# Fitting a minibinder to S-ribosylhomocysteine lyase

A phenylalanine projects from a helix of the target, S-ribosylhomocysteine lyase from Bifidobacterium longum, and a 90-residue minibinder gathers several side chains around its ring. Nearby lie glutamates, tryptophans and an arginine-bearing loop.

Target sequence: MAEETAEKPVVESFQLDHTKVKAPYVRYIDTETGPHGDVISNYDLRLTQPNKQAIPTGGLHTIEHTIAVLLRERIPGYIDCSPFGCRTGFHLLTWGTHPTEEVAKALKESLEFIAYKATWDDVPATTEKSCGNYRDHSLFTAKEWAKQILEEGISSDPFERKVV

Starting binder: QEYDFKFSRLELVYIHDSLLDELLEEVDFDDPDFDKYFDFLNSFESDDVLEILDDPGYDPDYSVEEIIDKIKDDFPQILELIQERIKRRQ

That phenylalanine is Phe140; like every residue numbered above 90, it belongs to the target. The binder surrounds it with Leu12, Val13 and His16 from helix 1 and Val49 from helix 3. Helix 1 extends from the target's Glu144 and Glu151 to its Arg135 loop, while helix 2 meets that loop and Trp120.

All structures here are models, and all binding outcomes are predicted from them rather than measured. Each variant changes the parent sequence, meaning the best binder so far, and is compared with it.

## Arg9 to Asp, His16 to Tyr, Asp39 to Glu, Asn42 to Asp

Computed binding goes down sharply, and no reliable pose emerges. In the parent, Arg9 on helix 1 forms salt bridges with Glu144 and Glu151, and Asn42 on helix 2 hydrogen-bonds to the Leu139 backbone. Aspartate could repel those glutamates and lacks asparagine's donor group, though no single change can be blamed.

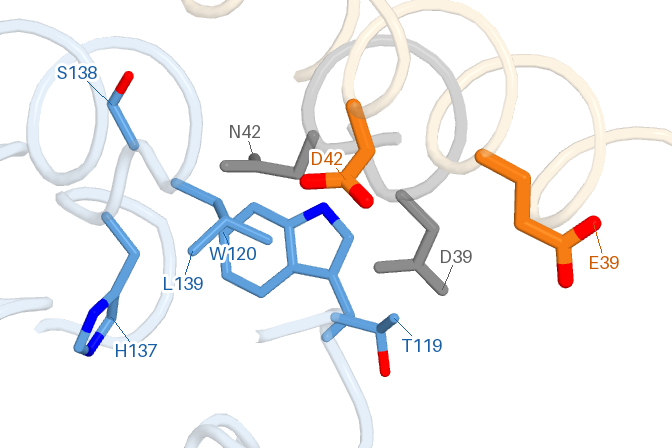
Asn42 to Asp and Asp39 to Glu near Trp120 and Leu139, with old side chains gray, new ones orange and target residues blue. Throughout, dashed lines are the polar contacts of just the one model drawn; the description keeps to bonds found in a majority of the models.

## Leu24 to Trp, Asp39 to Tyr

This variant probably scores below the parent sequence. On helix 2, Tyr39 still lies against Trp120 but hydrogen-bonds to Asp121 instead. On helix 1, Trp24 only grazes Arg135, where leucine packed, and the binder's Leu20 and Phe29 also lose packing. The bulky indole may fit this loop poorly.

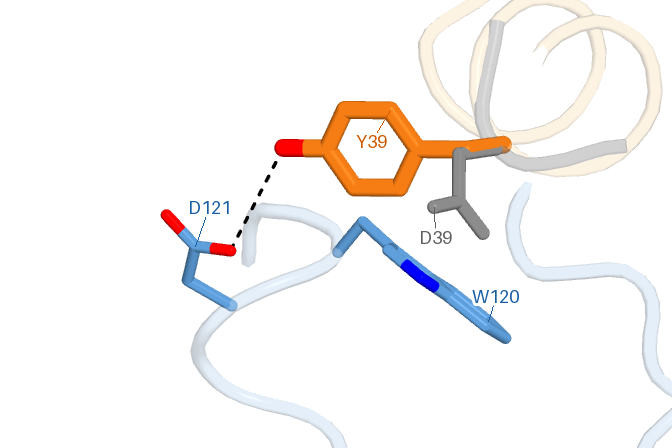
Asp39 to Tyr beside the target's Trp120 and Asp121.

## His16 to Phe

The change is predicted to stabilize the complex greatly and is carried forward. Both rings reach from helix 1 to Phe140, so the contacts alone do not explain the gain. A less polar ring may be cheaper to bury against the target's phenylalanine.

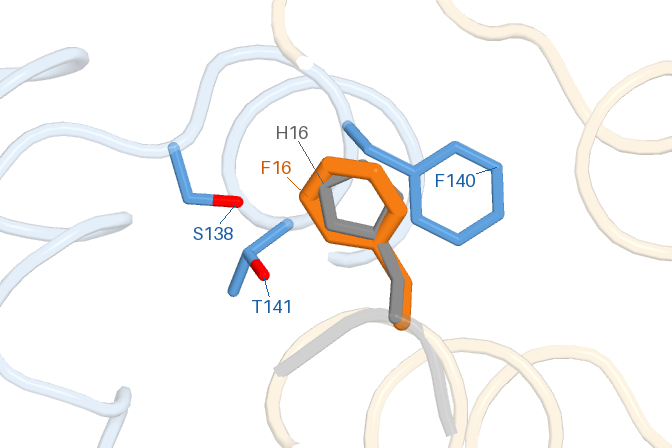
His16 to Phe with the target's Ser138, Phe140 and Thr141.

## Leu10 to Phe, Val13 to Ser, Phe44 to Val, Glu45 to Trp

The variant scores far below the parent sequence, and its placement is uncertain. Val13 had packed against Phe140, Thr141 and Glu144, where serine's hydroxyl might be costly to bury. Leu10 had met Trp145, whereas binder loop residues 44 and 45 only brushed Phe140. Their separate effects are unknown.

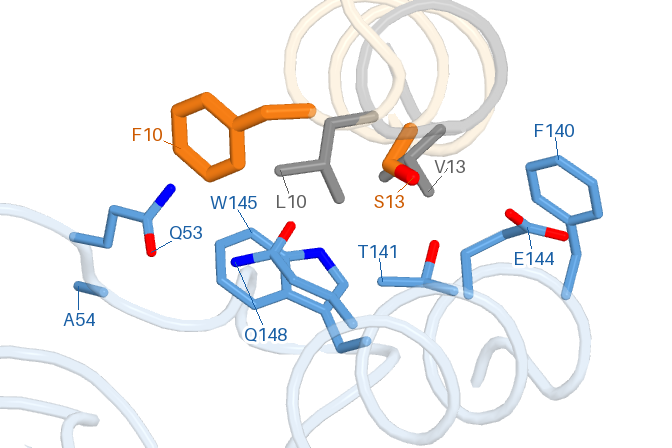
Val13 to Ser and Leu10 to Phe near Phe140, Thr141, Glu144 and Trp145.

## Leu10 to Phe, Val49 to Leu

Computed binding goes down slightly. Phe10 keeps Trp145 and adds Gln148, and Leu49 stays on Phe140. Some contacts appear elsewhere, but the binder's Phe29 loses its backbone hydrogen bond to Arg135. So mild a loss suggests that Phe10 alone does not account for the preceding result.

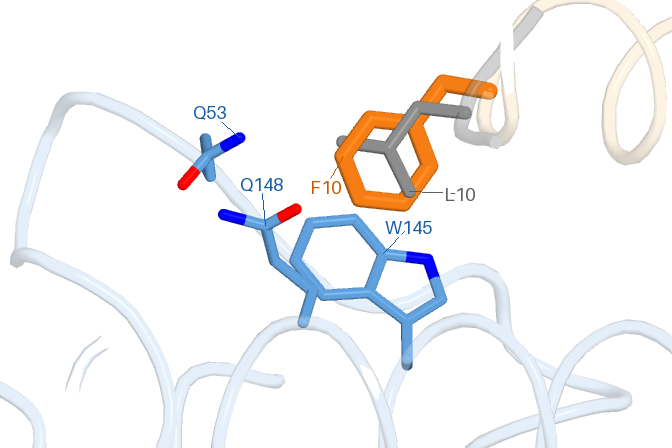
Leu10 to Phe with the target's Gln53, Trp145 and Gln148.

## Val49 to Trp

Computed binding is essentially unchanged, and valine stays. Val49 rests against Phe140, whereas tryptophan finds no lasting partner on the target. Other contacts come and go, so either they compensate or this helix 3 position contributes little.

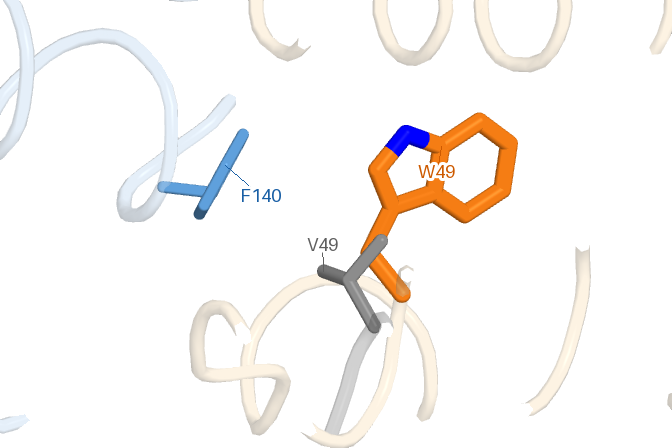
Val49 to Trp, shown with the target's Phe140.

## Val13 to Ala, Tyr14 to Arg, Leu20 to Gln, Leu24 to Lys

Computed binding goes up, and all four helix 1 changes enter the parent sequence. Where the leucines simply packed against the target loop, Gln20 hydrogen-bonds to the His137 backbone, and Lys24 bonds to the Arg135 backbone while still packing there. Ala13 keeps valine's partners, Arg14 makes no persistent contact, and the binder's Asp17 gains a bond to Ser138. Long polar side chains plausibly suit the loop's exposed backbone, but the credit belongs to the group.

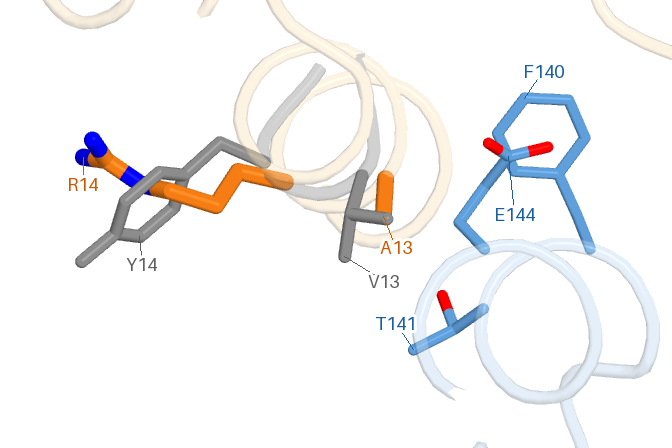
Val13 to Ala and Tyr14 to Arg, with Phe140, Thr141 and Glu144.

## Gln20 to Glu, Phe38 to Arg

This pair is predicted to destabilize the complex severely. Glu20 touches Ser138 but loses the His137 backbone bond, perhaps because a carboxylate cannot donate hydrogen. On helix 2, Arg38 bonds to the Thr126 and Tyr134 backbones but gives up phenylalanine's packing against Arg135 and His137. The new polar contacts apparently do not repay these losses.

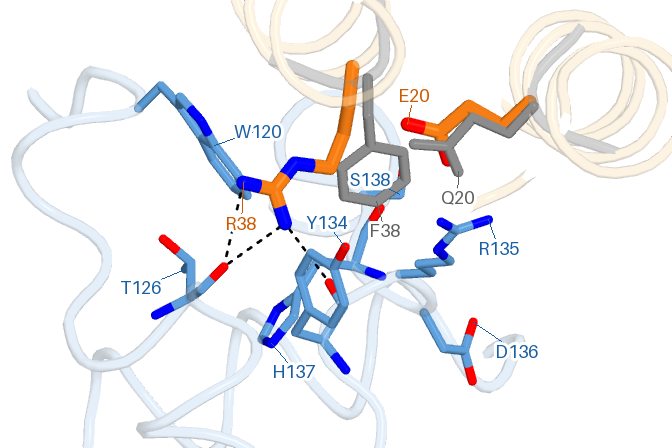
Phe38 to Arg and Gln20 to Glu beside Trp120, Thr126 and the loop from Tyr134 to Ser138.

## Phe16 to His

The reversal scores about level with the parent sequence, which keeps Phe16. Histidine still meets Phe140, although a few contacts elsewhere disappear. The contacts do not explain the contrast with phenylalanine's earlier large gain; its advantage may depend on the surrounding helix, which has since changed.

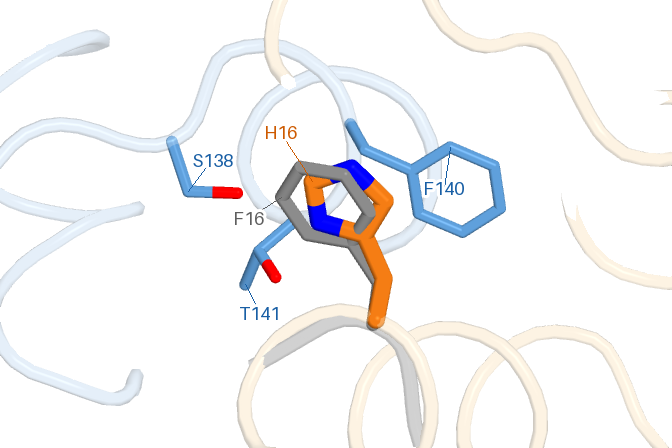
Phe16 to His near the target's Ser138, Phe140 and Thr141.

## Arg9 to Met, Leu10 to Phe, Phe16 to Tyr, Phe34 to Tyr

Computed binding goes down steeply. Met9 still touches Glu144 but loses arginine's salt bridges and its hydrogen bond to Gln148. The new aromatic residues keep their predecessors' partners, while the binder's Leu12 and Ala13 slip off Phe140. Lost charge pairing is a likely contributor, though it is not isolated.

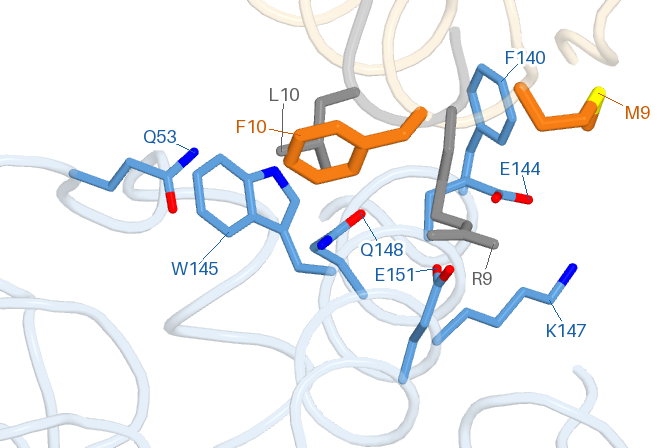
Leu10 to Phe and Arg9 to Met with Glu144, Trp145, Gln148 and Glu151.

## Asp17 to Leu, Phe38 to Ile, Asn42 to Phe, Phe44 to Met

This combination scores far below the parent sequence and yields no dependable pose. Asp17 had hydrogen-bonded to Ser138 and Thr141, and Asn42 to the His137 and Leu139 backbones. Hydrocarbon side chains cannot make those bonds, and isoleucine lacks the flat face of Phe38, so several losses may add together.

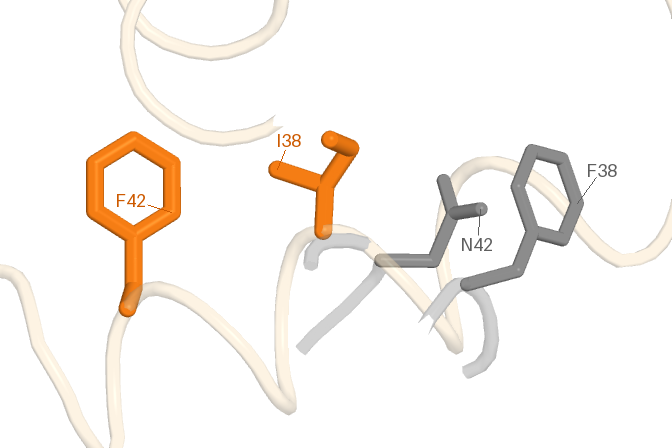
Phe38 to Ile and Asn42 to Phe, with the old binder laid onto the new pose.

## Arg9 to Leu, Phe34 to Tyr

Strong destabilization is predicted, with the binder's position unresolved. Leucine cannot pair with Glu144 and Glu151 as arginine does, again suggesting a need for positive charge. However, Tyr34 also accompanied Met9, and its added hydroxyl might disturb helix 2 where Phe34 lies against Arg135.

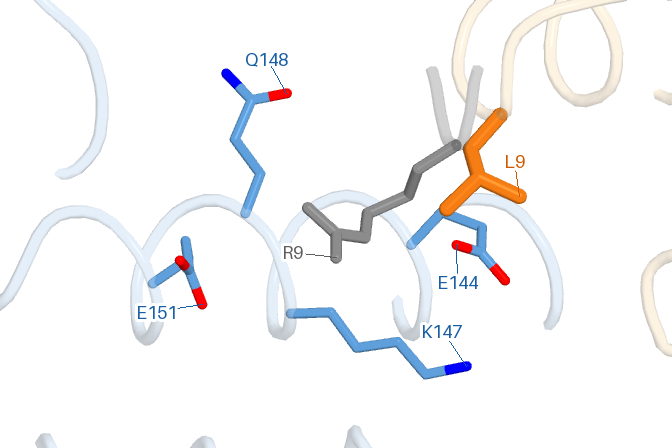
Arg9 to Leu with the target's Glu144, Lys147, Gln148 and Glu151.

## Leu10 to Val, Ala13 to Lys, Asn42 to Phe, Ser46 to Ile

Computed binding goes down by a wide margin, leaving no trustworthy pose. Lysine may be too long for the space Ala13 occupies against Phe140, Thr141 and Glu144, and Phe42 again removes the amide that bonds to the target backbone. Ser46, on helix 3, had only skimmed the target.

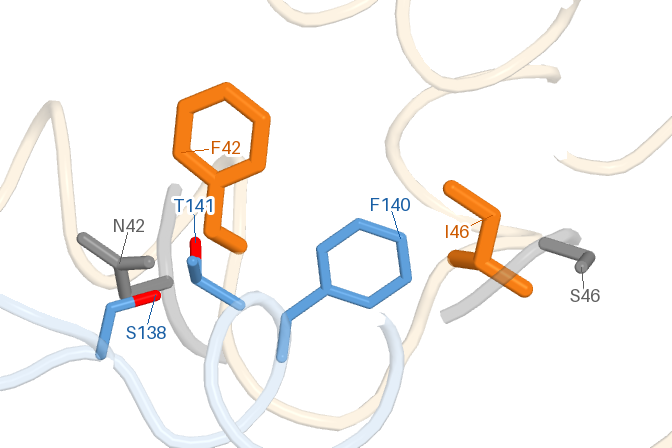
Asn42 to Phe and Ser46 to Ile near Ser138, Phe140 and Thr141, with the old binder overlaid on the new pose.

## Arg9 to Asp, Leu10 to Glu, Phe34 to Tyr, Asn42 to Asp

These changes are predicted to destabilize the complex greatly, and no clear arrangement emerges. Arg9 and Leu10 both contact Glu144 in the parent, so acids here would probably bring like charges together. The changes at binder positions 34 and 42 may compound the loss.

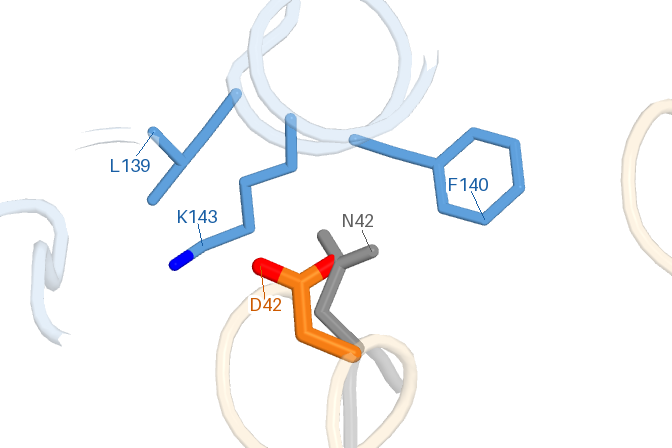
Asn42 to Asp near Leu139, Phe140 and Lys143, with the old binder superimposed on the new pose.

## Ala13 to Val, Lys24 to Leu, Asp39 to Asn, Asp73 to Glu

The variant scores below the parent sequence. Val13 and Asn39 preserve the existing contacts, and position 73 on helix 4 has no regular target partner. Leu24 loses lysine's bond to the Arg135 backbone and scarcely reaches that residue, while the binder's Phe29 also loses its bond there. A looser hold on the loop is a reasonable explanation.

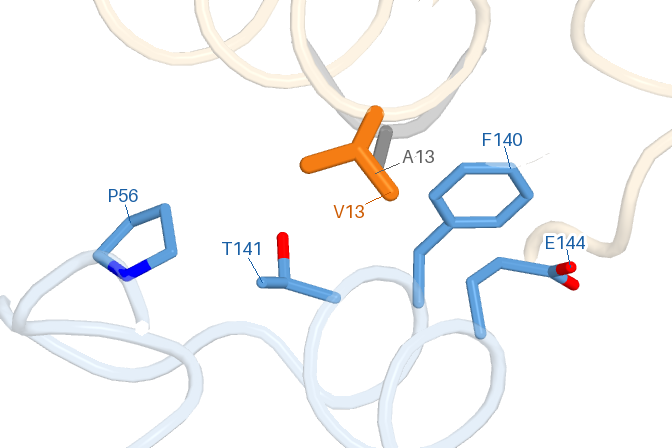
Ala13 to Val among the target's Pro56, Phe140, Thr141 and Glu144.

## Phe7 to Tyr, Asp39 to Asn

Computed binding holds about steady, and the parent sequence stands. Neither ring at binder loop position 7 engages the target consistently. Asn39 retains the hydrogen bond to Trp120 without the packing, suggesting that this bond needs no negative charge. New contacts from the binder's N-terminus bring no evident net benefit.

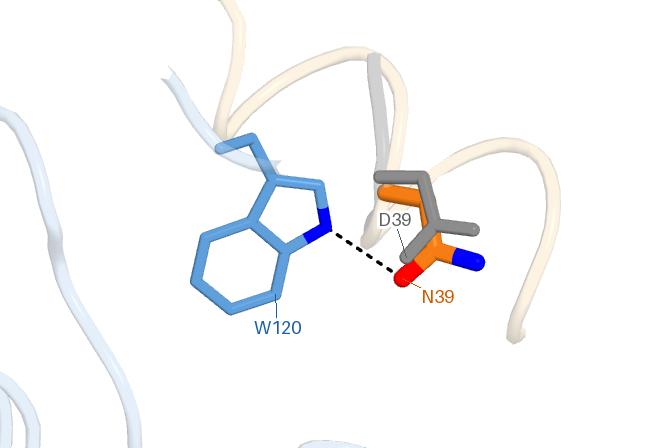
Asp39 to Asn beside the target's Trp120.

## Phe29 to Leu, Asp39 to Asn

Computed binding goes up slightly, and both changes are kept. In the binder loop after helix 1, Leu29 preserves the backbone hydrogen bond to Arg135 but loses the ring's packing. Asn39 likewise keeps only its hydrogen bond to Trp120. These contacts leave the small gain unexplained.

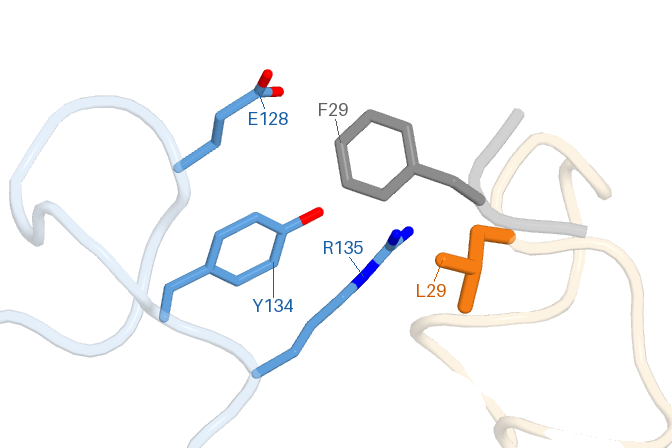
Phe29 to Leu with the target's Glu128, Tyr134 and Arg135.

## Leu10 to Ile, Ala13 to His, Lys24 to Phe, Asn42 to Val

This variant scores far below the parent sequence and cannot be placed reliably. Phe24 and Val42 lack the polar groups that bonded to the backbone of Arg135, His137 and Leu139, and His13 may crowd Phe140. Any of these could contribute.

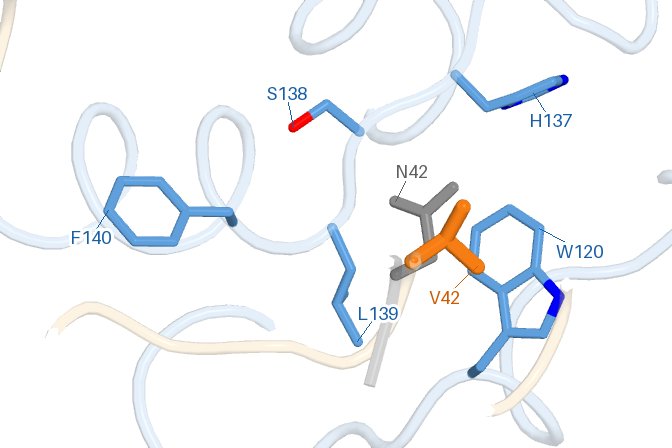
Asn42 to Val with Trp120 and target residues His137 to Phe140.

## The resulting design

The best design overall carries Val13 to Ala, Tyr14 to Arg, His16 to Phe, Leu20 to Gln, Leu24 to Lys, Phe29 to Leu and Asp39 to Asn. Its computed binding is far above the starting binder's, and its interface is modeled with confidence.

Final binder: QEYDFKFSRLELARIFDSLQDELKEEVDLDDPDFDKYFNFLNSFESDDVLEILDDPGYDPDYSVEEIIDKIKDDFPQILELIQERIKRRQ

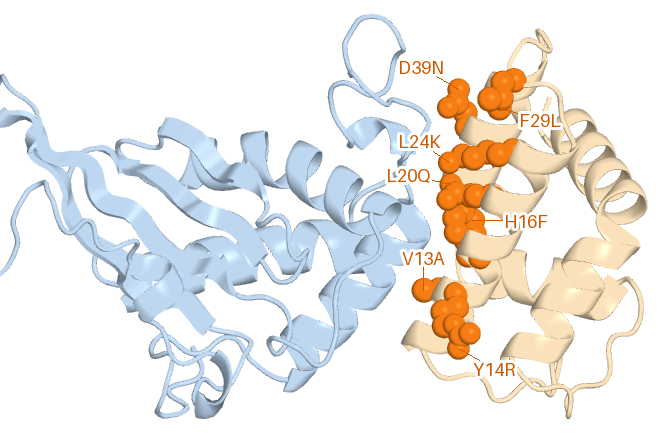
The whole final complex, with the target pale blue, the binder pale orange and side chains that differ from the start as orange spheres.

## What this target wants from a binder

Around Phe140, the predictions favor a nonpolar collar of Leu12, Ala13, Phe16 and Val49, with Leu10 nearby against Trp145. Phe16 beats histidine in one background and only matches it in another. Position 13 appears to suit a small nonpolar residue, and enlarging Val49 brings no gain.

Beyond that collar, they favor matched polar groups: Arg9 for Glu144 and Glu151, Asp17 for Ser138 and Thr141, and Gln20, Lys24 and Asn42 for the backbone from Arg135 to Leu139. Phe34 and Phe38 lay aromatic faces against Arg135, while either Asn or Asp at binder position 39 serves Trp120.

The predictions argue against removing the positive charge at binder position 9, placing polar or bulky residues at 13, replacing Phe38 or Asn42, and trading the loop's hydrogen-bond partners for hydrocarbons. These cautions rest on changes made in groups, so each position's share remains an inference.